A tryptophan at the start of a beta strand marks this site on the target, a protein from Thermoprotei related to the short-chain alcohol dehydrogenases. Helices flank the strand, and the binder is a nanobody. Nothing here is measured in a lab: the structures are computed, and each effect is called from a prediction.

Target sequence: MVNNAGIIDYSTAEELTPERWDEVIKVDLSGQFYVIKHLLPLLKKAPWAAIVNVTSISGETGNVVAGVAYAAAKAGLIGLTKKLAIELAKYGIRVNAVAPSFVETDMTASLLSDQARRAQILSLHPLNRIARPEDVAEAIYFLANPLTAGNITGHVLNVNGGRYT

Starting nanobody: QVQLQESGGGLVQAGGSLRLSCAASGSGFIVLNMGWYRQAPGKEREFVATIRRNGRTKYADSVKGRFTISRDNAKNTVYLQMNSLKPEDTAVYYCAVRVVLPLGVFLFLGYWGQGTQVTVSS

This is the structural model for those sequences.
């Protein structure tokens, strides 16, 4: 389910170069819009379609380790979600987002092998568990399904174990 | 783009059997749900059966015990085995699929096939 279309960046405002800022925005925000724009004719032609953006807790709160460019890009996806929900409603296309915190993936496996780091990550989440890709996938499927989420558009669904509310 | 190829319809005597198939082809998508709807002349399209990628099935009450849906995930093909057919099963049967394009953003699309006539004579 998780694809490799985005990059994460940890640079502080002081460390971040304008060139790196532009790169993060281009990949994590602009690229997502370009995909939607390019495929919009296909979405409109289909008997039904739905869009689920993947944002992040980093777009919702500054109390995270991700850097300023990543946070800006993920917040931008929230704005894009809400605006597209309104614009595309006339075509019956619902637009929502999921906002995960930390997810256990192949990319995070080496970090999670460190017991101290694992315990630290767990402590941030009131449900005391690290999300699996399946947790995020089920939320995405829920939002996409017109039979369960047919009156839901423009929503950002937190899938973060209670870390941010 | 998703293309659907349906086959297996035809004329059959009451009590007989038919097997419908529908193959989804194209690139860049994952096929999530596959299923069948049907439409008799002058009636609205009605649900028949669906099967998820994980094999979980759901059936309309009118076909439970007589129809069996299955899928081959490697071929993105869904099958509907229709046994003990009745004249009331006469309809155009439409393959229905739901796909996702996981391109950083998740784009979900639903598609219908062109339809396959099934006629059950008494």
């Amino acid at each position: 389910m998780v694809n490799n279309a985005g990059i994460i960046d940890y640079s502080t405002a002081e460390e971040l170069t304008p060139e790196r800022w532009d790169e993060v925005i281009k990949v994590d925000l602009s690229g997502q819009f370009y995909v939607i724009k390019h495929l919009l004719p296909l979405l409109k032609k289909a008997p039904w379609a739905a869009i689920v953006n993947v944002t992040s807790i980093s777009g919702e709160t500054g109390n995270v380790v991700a850097g300023v460019a990543y946070a800006a890009a993920k917040a931008g996806l929230i704005g894009l979600t809400k605006k597209l929900a309104i614009e595309l409603a006339k075509y019956g296309i619902r637009v929502n987002a999921v906002a995960p915190s930390f997810v256990e993936t192949d990319m995070t496996a080496s970090l999670l092998s460190d017991q101290a780091r694992r315990a630290q990550i767990l402590s941030l989440h009131p449900l005391n568990r690290i999300a699996r890709p399946e947790d995020v996938a089920e939320a995405i499927y829920f939002l996409a399904n017109p039979l369960t989420a047919g009156n839901i558009t423009g929503h950002v669904l937190n899938v973060n174990g209670g870390r941010y509310t | 783009q998703v293309q659907l190829q349906e086959s297996g319809g035809g004329l059959v005597q009451a009590g007989g059997s038919l097997r419908l198939s529908c193959a989804a082809s194209g690139s860049g998508f994952i096929v999530l749900n596959m299923g069948w709807y049907r439409q008799a002349p002058g009636k609205e399209r009605e649900f028949v059966a669906t099967i998820r990628r994980n094999g979980r099935t759901k059936y309309a009450d009118s076909v439970k015990g007589r129809f069996t849906i299955s899928r081959d995930n490697a071929k993105n093909t869904v099958y509907l085995q229709m046994n003990s057919l009745k004249p009331e099963d006469t309809a155009v049967y439409y393959c229905a699929v739901r796909v996702v394009l996981p391109l950083g953003v998740f784009l979900f699309l639903g598609y219908w096939g062109q339809g396959t006539q099934v006629t059950v004579s008494s």

Numbering runs sequentially along each chain rather than by an antibody scheme. The nanobody's CDR3 loop lies along the strand, with the backbones of Phe106, Phe108 and Gly110 hydrogen-bonded to target Val52, Ala50 and Trp48. Each candidate is compared with the parent sequence, meaning the best design so far.

When the CDR3 changes leucine 103 to glycine and leucine 109 to tyrosine are introduced, predicted binding weakens. Leu103 rested on target Val35, whereas glycine only grazes target Ala5. Tyr109 keeps target Leu42 and Leu43 but trades Ala46 for Ala49. Lost hydrophobic packing is a plausible cost, though either change could be responsible. Neither is kept.

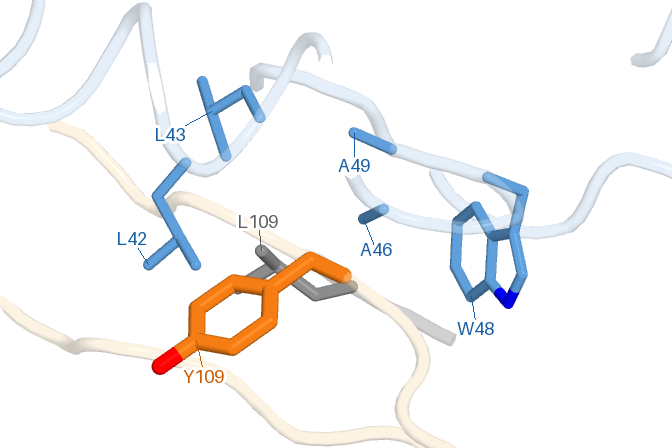
Leucine 109 to tyrosine near target Leu42, Leu43, Ala46 and Ala49, with the old side chain gray, the new one orange and target residues blue. Dashes in these pictures mark polar contacts in a single prediction; the text follows the consensus of the predictions, so the two can differ.

A candidate carrying phenylalanine 108 to tyrosine is predicted to match the parent sequence. The ring keeps target Trp48, Ala50 and Ala144 but leaves Val52, Ile140 and Tyr141 for Ala49, Asn145 and Pro146. The hydroxyl seems to be accommodated by a shift toward more polar surroundings, without net gain. Phenylalanine stays.

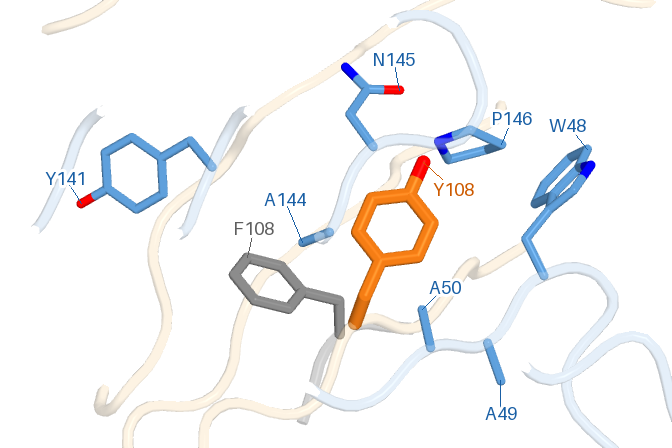
Phenylalanine 108 to tyrosine among target Trp48, Ala50, Ala144 and Asn145.

For asparagine 33 to aspartate, in CDR1, predicted affinity improves. Asparagine had no steady partner, while aspartate packs against target Tyr141 and hydrogen-bonds to it, as suits a carboxylate beside a phenolic hydroxyl. Binder Arg52 also settles against that tyrosine as binder Phe108 leaves it. This candidate becomes the parent sequence.

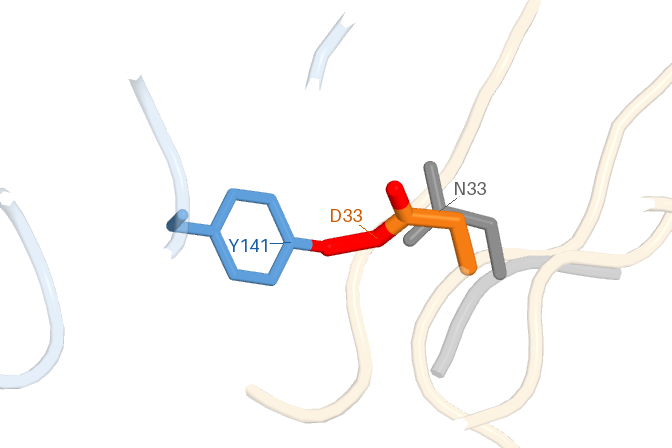
Asparagine 33 to aspartate beside target Tyr141.

With arginine 98 to methionine and phenylalanine 106 to leucine introduced in CDR3, computed binding improves. Arg98 touched target Trp48 and Asn145; methionine lies against Trp48, Tyr141 and Ala144, a largely nonpolar surface that may prefer an uncharged chain. Leu106 keeps the backbone bond and target Ile140 but releases Val54. Binder Arg56 also gains a salt bridge to target Glu138. The credit cannot be divided, and both changes carry forward.

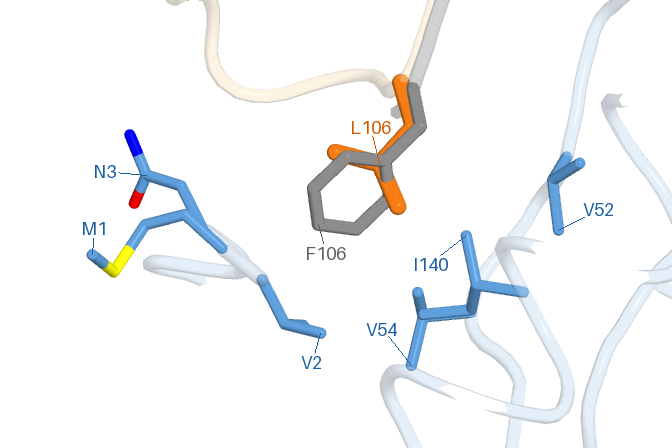
Phenylalanine 106 to leucine near target Val52, Val54 and Ile140.

The candidate with glycine 110 to aspartate is predicted to bind far less well than the parent sequence. The backbone bond to target Trp48 survives, but a carboxylate now presses against that residue, and binder Tyr111 loses target Ala46. Crowding and a poorly solvated charge may both contribute. Glycine is retained.

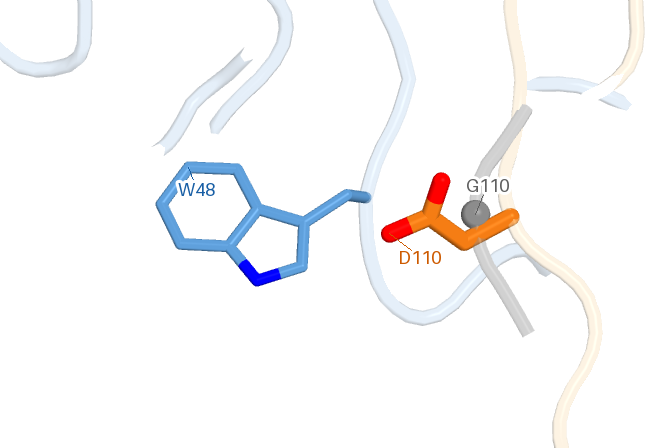
Glycine 110 to aspartate against target Trp48.

For phenylalanine 108 to aspartate, predicted affinity falls sharply, and the change is dropped. Phenylalanine filled a hydrophobic patch formed by target Ala50, Val52, Ile140 and Ala144, which a small charged group is ill suited to cover. The candidate cannot be placed reliably, so its new contacts are unknown.

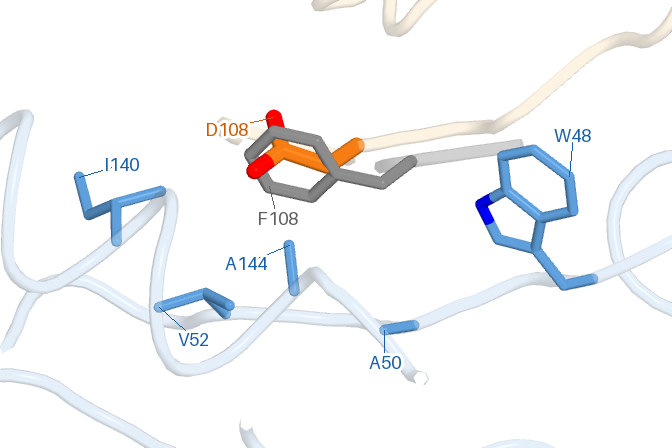
Phenylalanine 108 to aspartate near target Ala50, Val52, Ile140 and Ala144.

When valine 105 to tyrosine is introduced in CDR3, modelled binding is essentially unchanged. Both side chains touch target Gln32 and Val35, but tyrosine loses Ile36. This spot on the helix apparently tolerates a larger group without rewarding it, and valine remains.

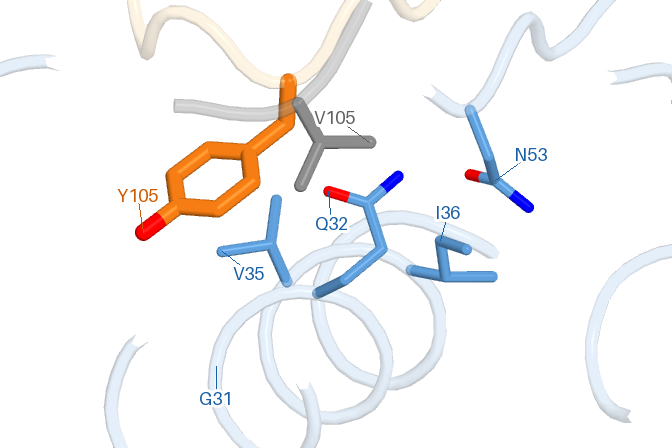
Valine 105 to tyrosine beside target Gln32, Val35 and Ile36.

A candidate combining phenylalanine 108 to asparagine with tyrosine 111 to alanine is predicted to fall far short of the parent sequence. It removes one ring from the hydrophobic patch and another from target Ala46 and Pro47, and no dependable binding arrangement emerges. This echoes the aspartate result at 108, although losing Tyr111 may add to the damage. Both are discarded.

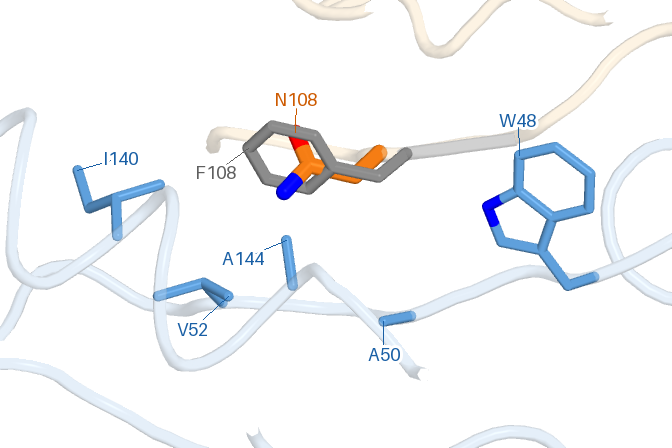
Phenylalanine 108 to asparagine near target Trp48, Ala50, Val52 and Ile140.

For glycine 110 to leucine, computed affinity declines. Like aspartate, leucine keeps the backbone bond and adds contact with target Trp48, while binder Met98 loses target Ala144. Charge therefore cannot be the whole problem at this position, which may need glycine's small size or backbone freedom. Glycine stays.

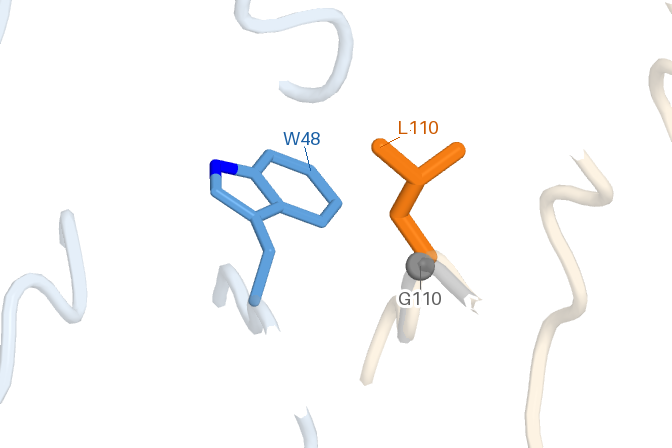
Glycine 110 to leucine against target Trp48.

Introducing leucine 32 to isoleucine in CDR1, with leucine 106 to methionine, leaves predicted binding about the same. Ile32 touches target Tyr141 just as leucine did. Met106 keeps the backbone bond and target Ile140 and extends its packing to Val2, Asn3 and Val52. These conservative swaps seem tolerated together, but the wider reach brings no net gain, and neither is adopted.

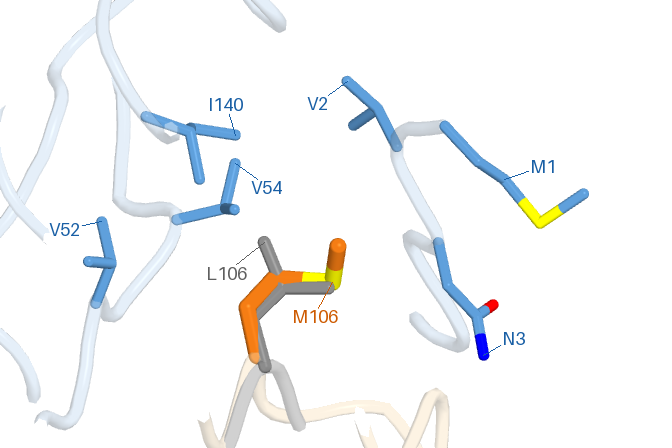
Leucine 106 to methionine among target Val2, Asn3, Val52 and Ile140.

The candidate carrying valine 31 to isoleucine in CDR1 and proline 102 to aspartate in CDR3 is predicted to outperform the parent sequence. Position 31 has no steady target contact either way. Pro102 had none in the parent sequence, but aspartate packs against target Asn3 and hydrogen-bonds to it. That polar pairing is the more visible explanation, though it is not tested alone. Both changes carry forward.

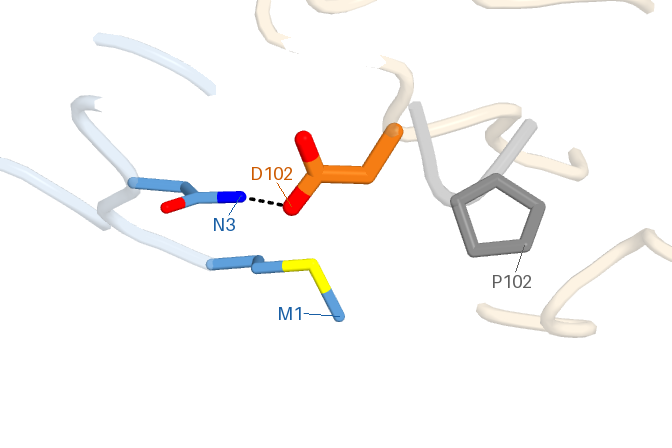
Proline 102 to aspartate near target Met1 and Asn3.

For arginine 52 to tyrosine, in CDR2, predicted affinity drops steeply. Arginine formed a salt bridge with target Glu138 and lay against Tyr141, whereas tyrosine holds on to neither. A long, positively charged side chain appears well matched to this acidic and aromatic pair, and arginine is kept.

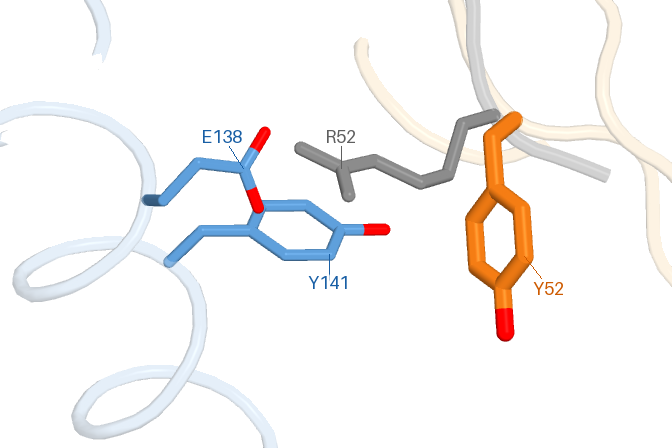
Arginine 52 to tyrosine near target Glu138 and Tyr141.

When leucine 32 to isoleucine is paired with leucine 107 to tyrosine in CDR3, modelled binding weakens. Ile32 still touches target Tyr141. Tyr107 retains target Leu39, Leu43 and Ile51, adds Val35 and Ile36, and hydrogen-bonds to the Ile36 backbone. However, binder Val105 loses those same two residues, and binder Gly104 loses its bond to target Gln32. The larger ring may be displacing its neighbors. The pair is set aside.

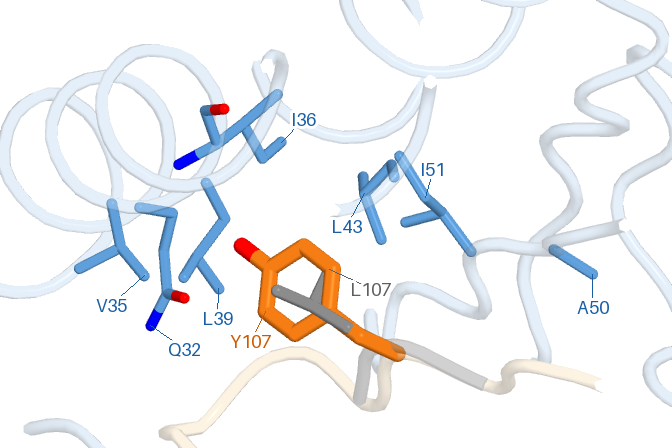
Leucine 107 to tyrosine among target Val35, Ile36, Leu39, Leu43 and Ile51.

A candidate with aspartate 33 to tyrosine and leucine 101 to asparagine is predicted to bind much more weakly than the parent sequence. By now Asp33 only brushes target Tyr141 and Asn145, and tyrosine does likewise. Asn101, in CDR3, gives up leucine's light touch on target Leu39 and Leu42, while binder Met98 loses target Tyr141. Such modest differences do not explain so large a drop. Neither change is kept.

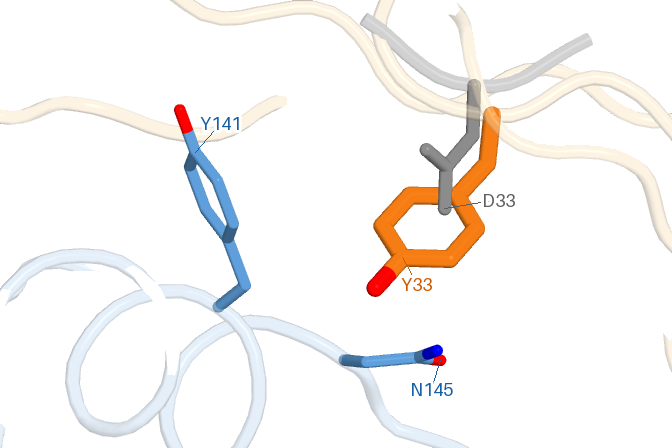
Aspartate 33 to tyrosine near target Tyr141 and Asn145.

For glycine 104 to glutamate with leucine 109 to arginine, both in CDR3, computed affinity declines. The backbone bond at 104 moves from target Gln32 to Asn4. Arg109 hydrogen-bonds to the backbone of target Leu42 but gives up packing on Leu42 and Leu43, and binder Leu103 and Tyr111 lose their contacts too. The new polar interactions apparently fail to repay the lost packing, so the parent sequence stands.

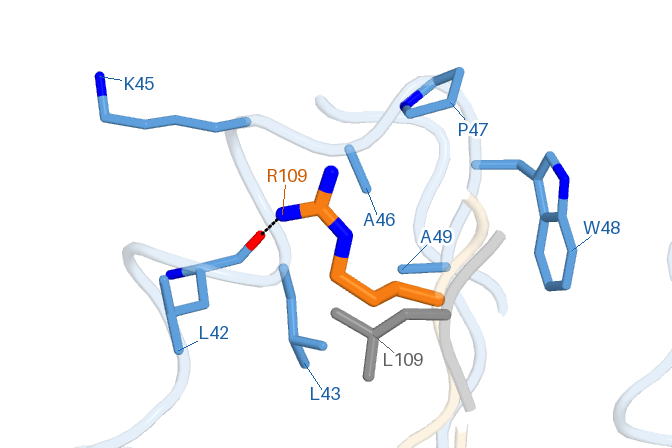
Leucine 109 to arginine near target Leu42, Leu43, Ala46 and Ala49.

With glycine 110 to isoleucine and tyrosine 111 to isoleucine introduced, predicted binding weakens. Ile110 keeps the backbone bond and touches target Trp48 and Pro146, while Ile111 loses tyrosine's hold on target Ala46 and Pro47. The result fits a preference for glycine at 110, though the missing ring could matter too. Both are dropped.

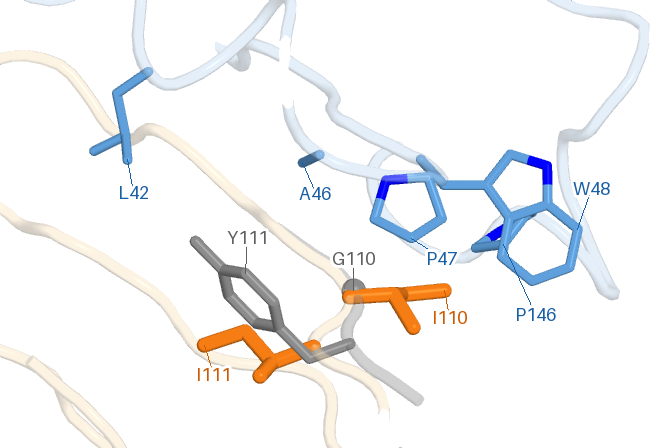
Glycine 110 to isoleucine and tyrosine 111 to isoleucine near target Ala46, Pro47, Trp48 and Pro146.

The candidate carrying aspartate 33 to isoleucine is predicted to underperform the parent sequence. Isoleucine grazes target Asn145 and no longer reaches Tyr141. Since aspartate also fares better than asparagine, its charge may matter, although its light contacts cannot establish why. Aspartate stays.

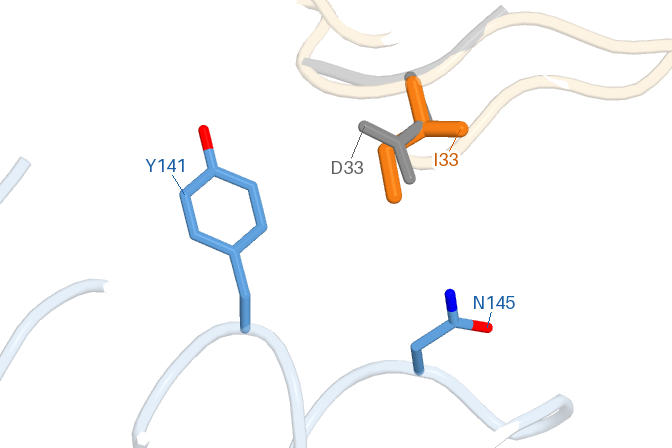
Aspartate 33 to isoleucine near target Tyr141 and Asn145.

The best design overall carries valine 31 to isoleucine, asparagine 33 to aspartate, arginine 98 to methionine, proline 102 to aspartate and phenylalanine 106 to leucine. It is predicted to bind far better than the starting nanobody, with a confidently modelled interface.

Final nanobody: QVQLQESGGGLVQAGGSLRLSCAASGSGFIILDMGWYRQAPGKEREFVATIRRNGRTKYADSVKGRFTISRDNAKNTVYLQMNSLKPEDTAVYYCAVMVVLDLGVLLFLGYWGQGTQVTVSS

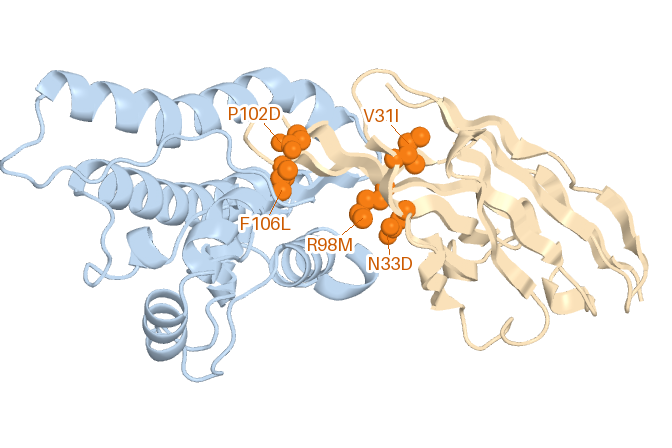
The whole final complex, with the target pale blue, the binder pale orange and side chains that differ from the start as orange spheres.

For this target, the predictions favor a CDR3 that pairs with the strand through the backbones of binder positions 106, 108 and 110. Position 108 wants an aromatic ring over the hydrophobic patch, and 110 wants glycine beside target Trp48. Leucines at binder 103, 107 and 109 suit the nonpolar helix face from target Val35 to Leu43, with Tyr111 covering target Ala46 and Pro47. Binder positions 32, 105 and 106 appear more forgiving among hydrophobic side chains.

Around that core, the predictions favor binder Arg52 against target Glu138 and Asp33 near target Tyr141. Binder Met98 beside target Trp48 and Asp102 beside target Asn3 also belong to improved designs, though each arrives with another change. They argue against small polar groups at 108, added bulk at 110, removal of the Arg52 salt bridge, and new contacts that come at the expense of neighboring packing.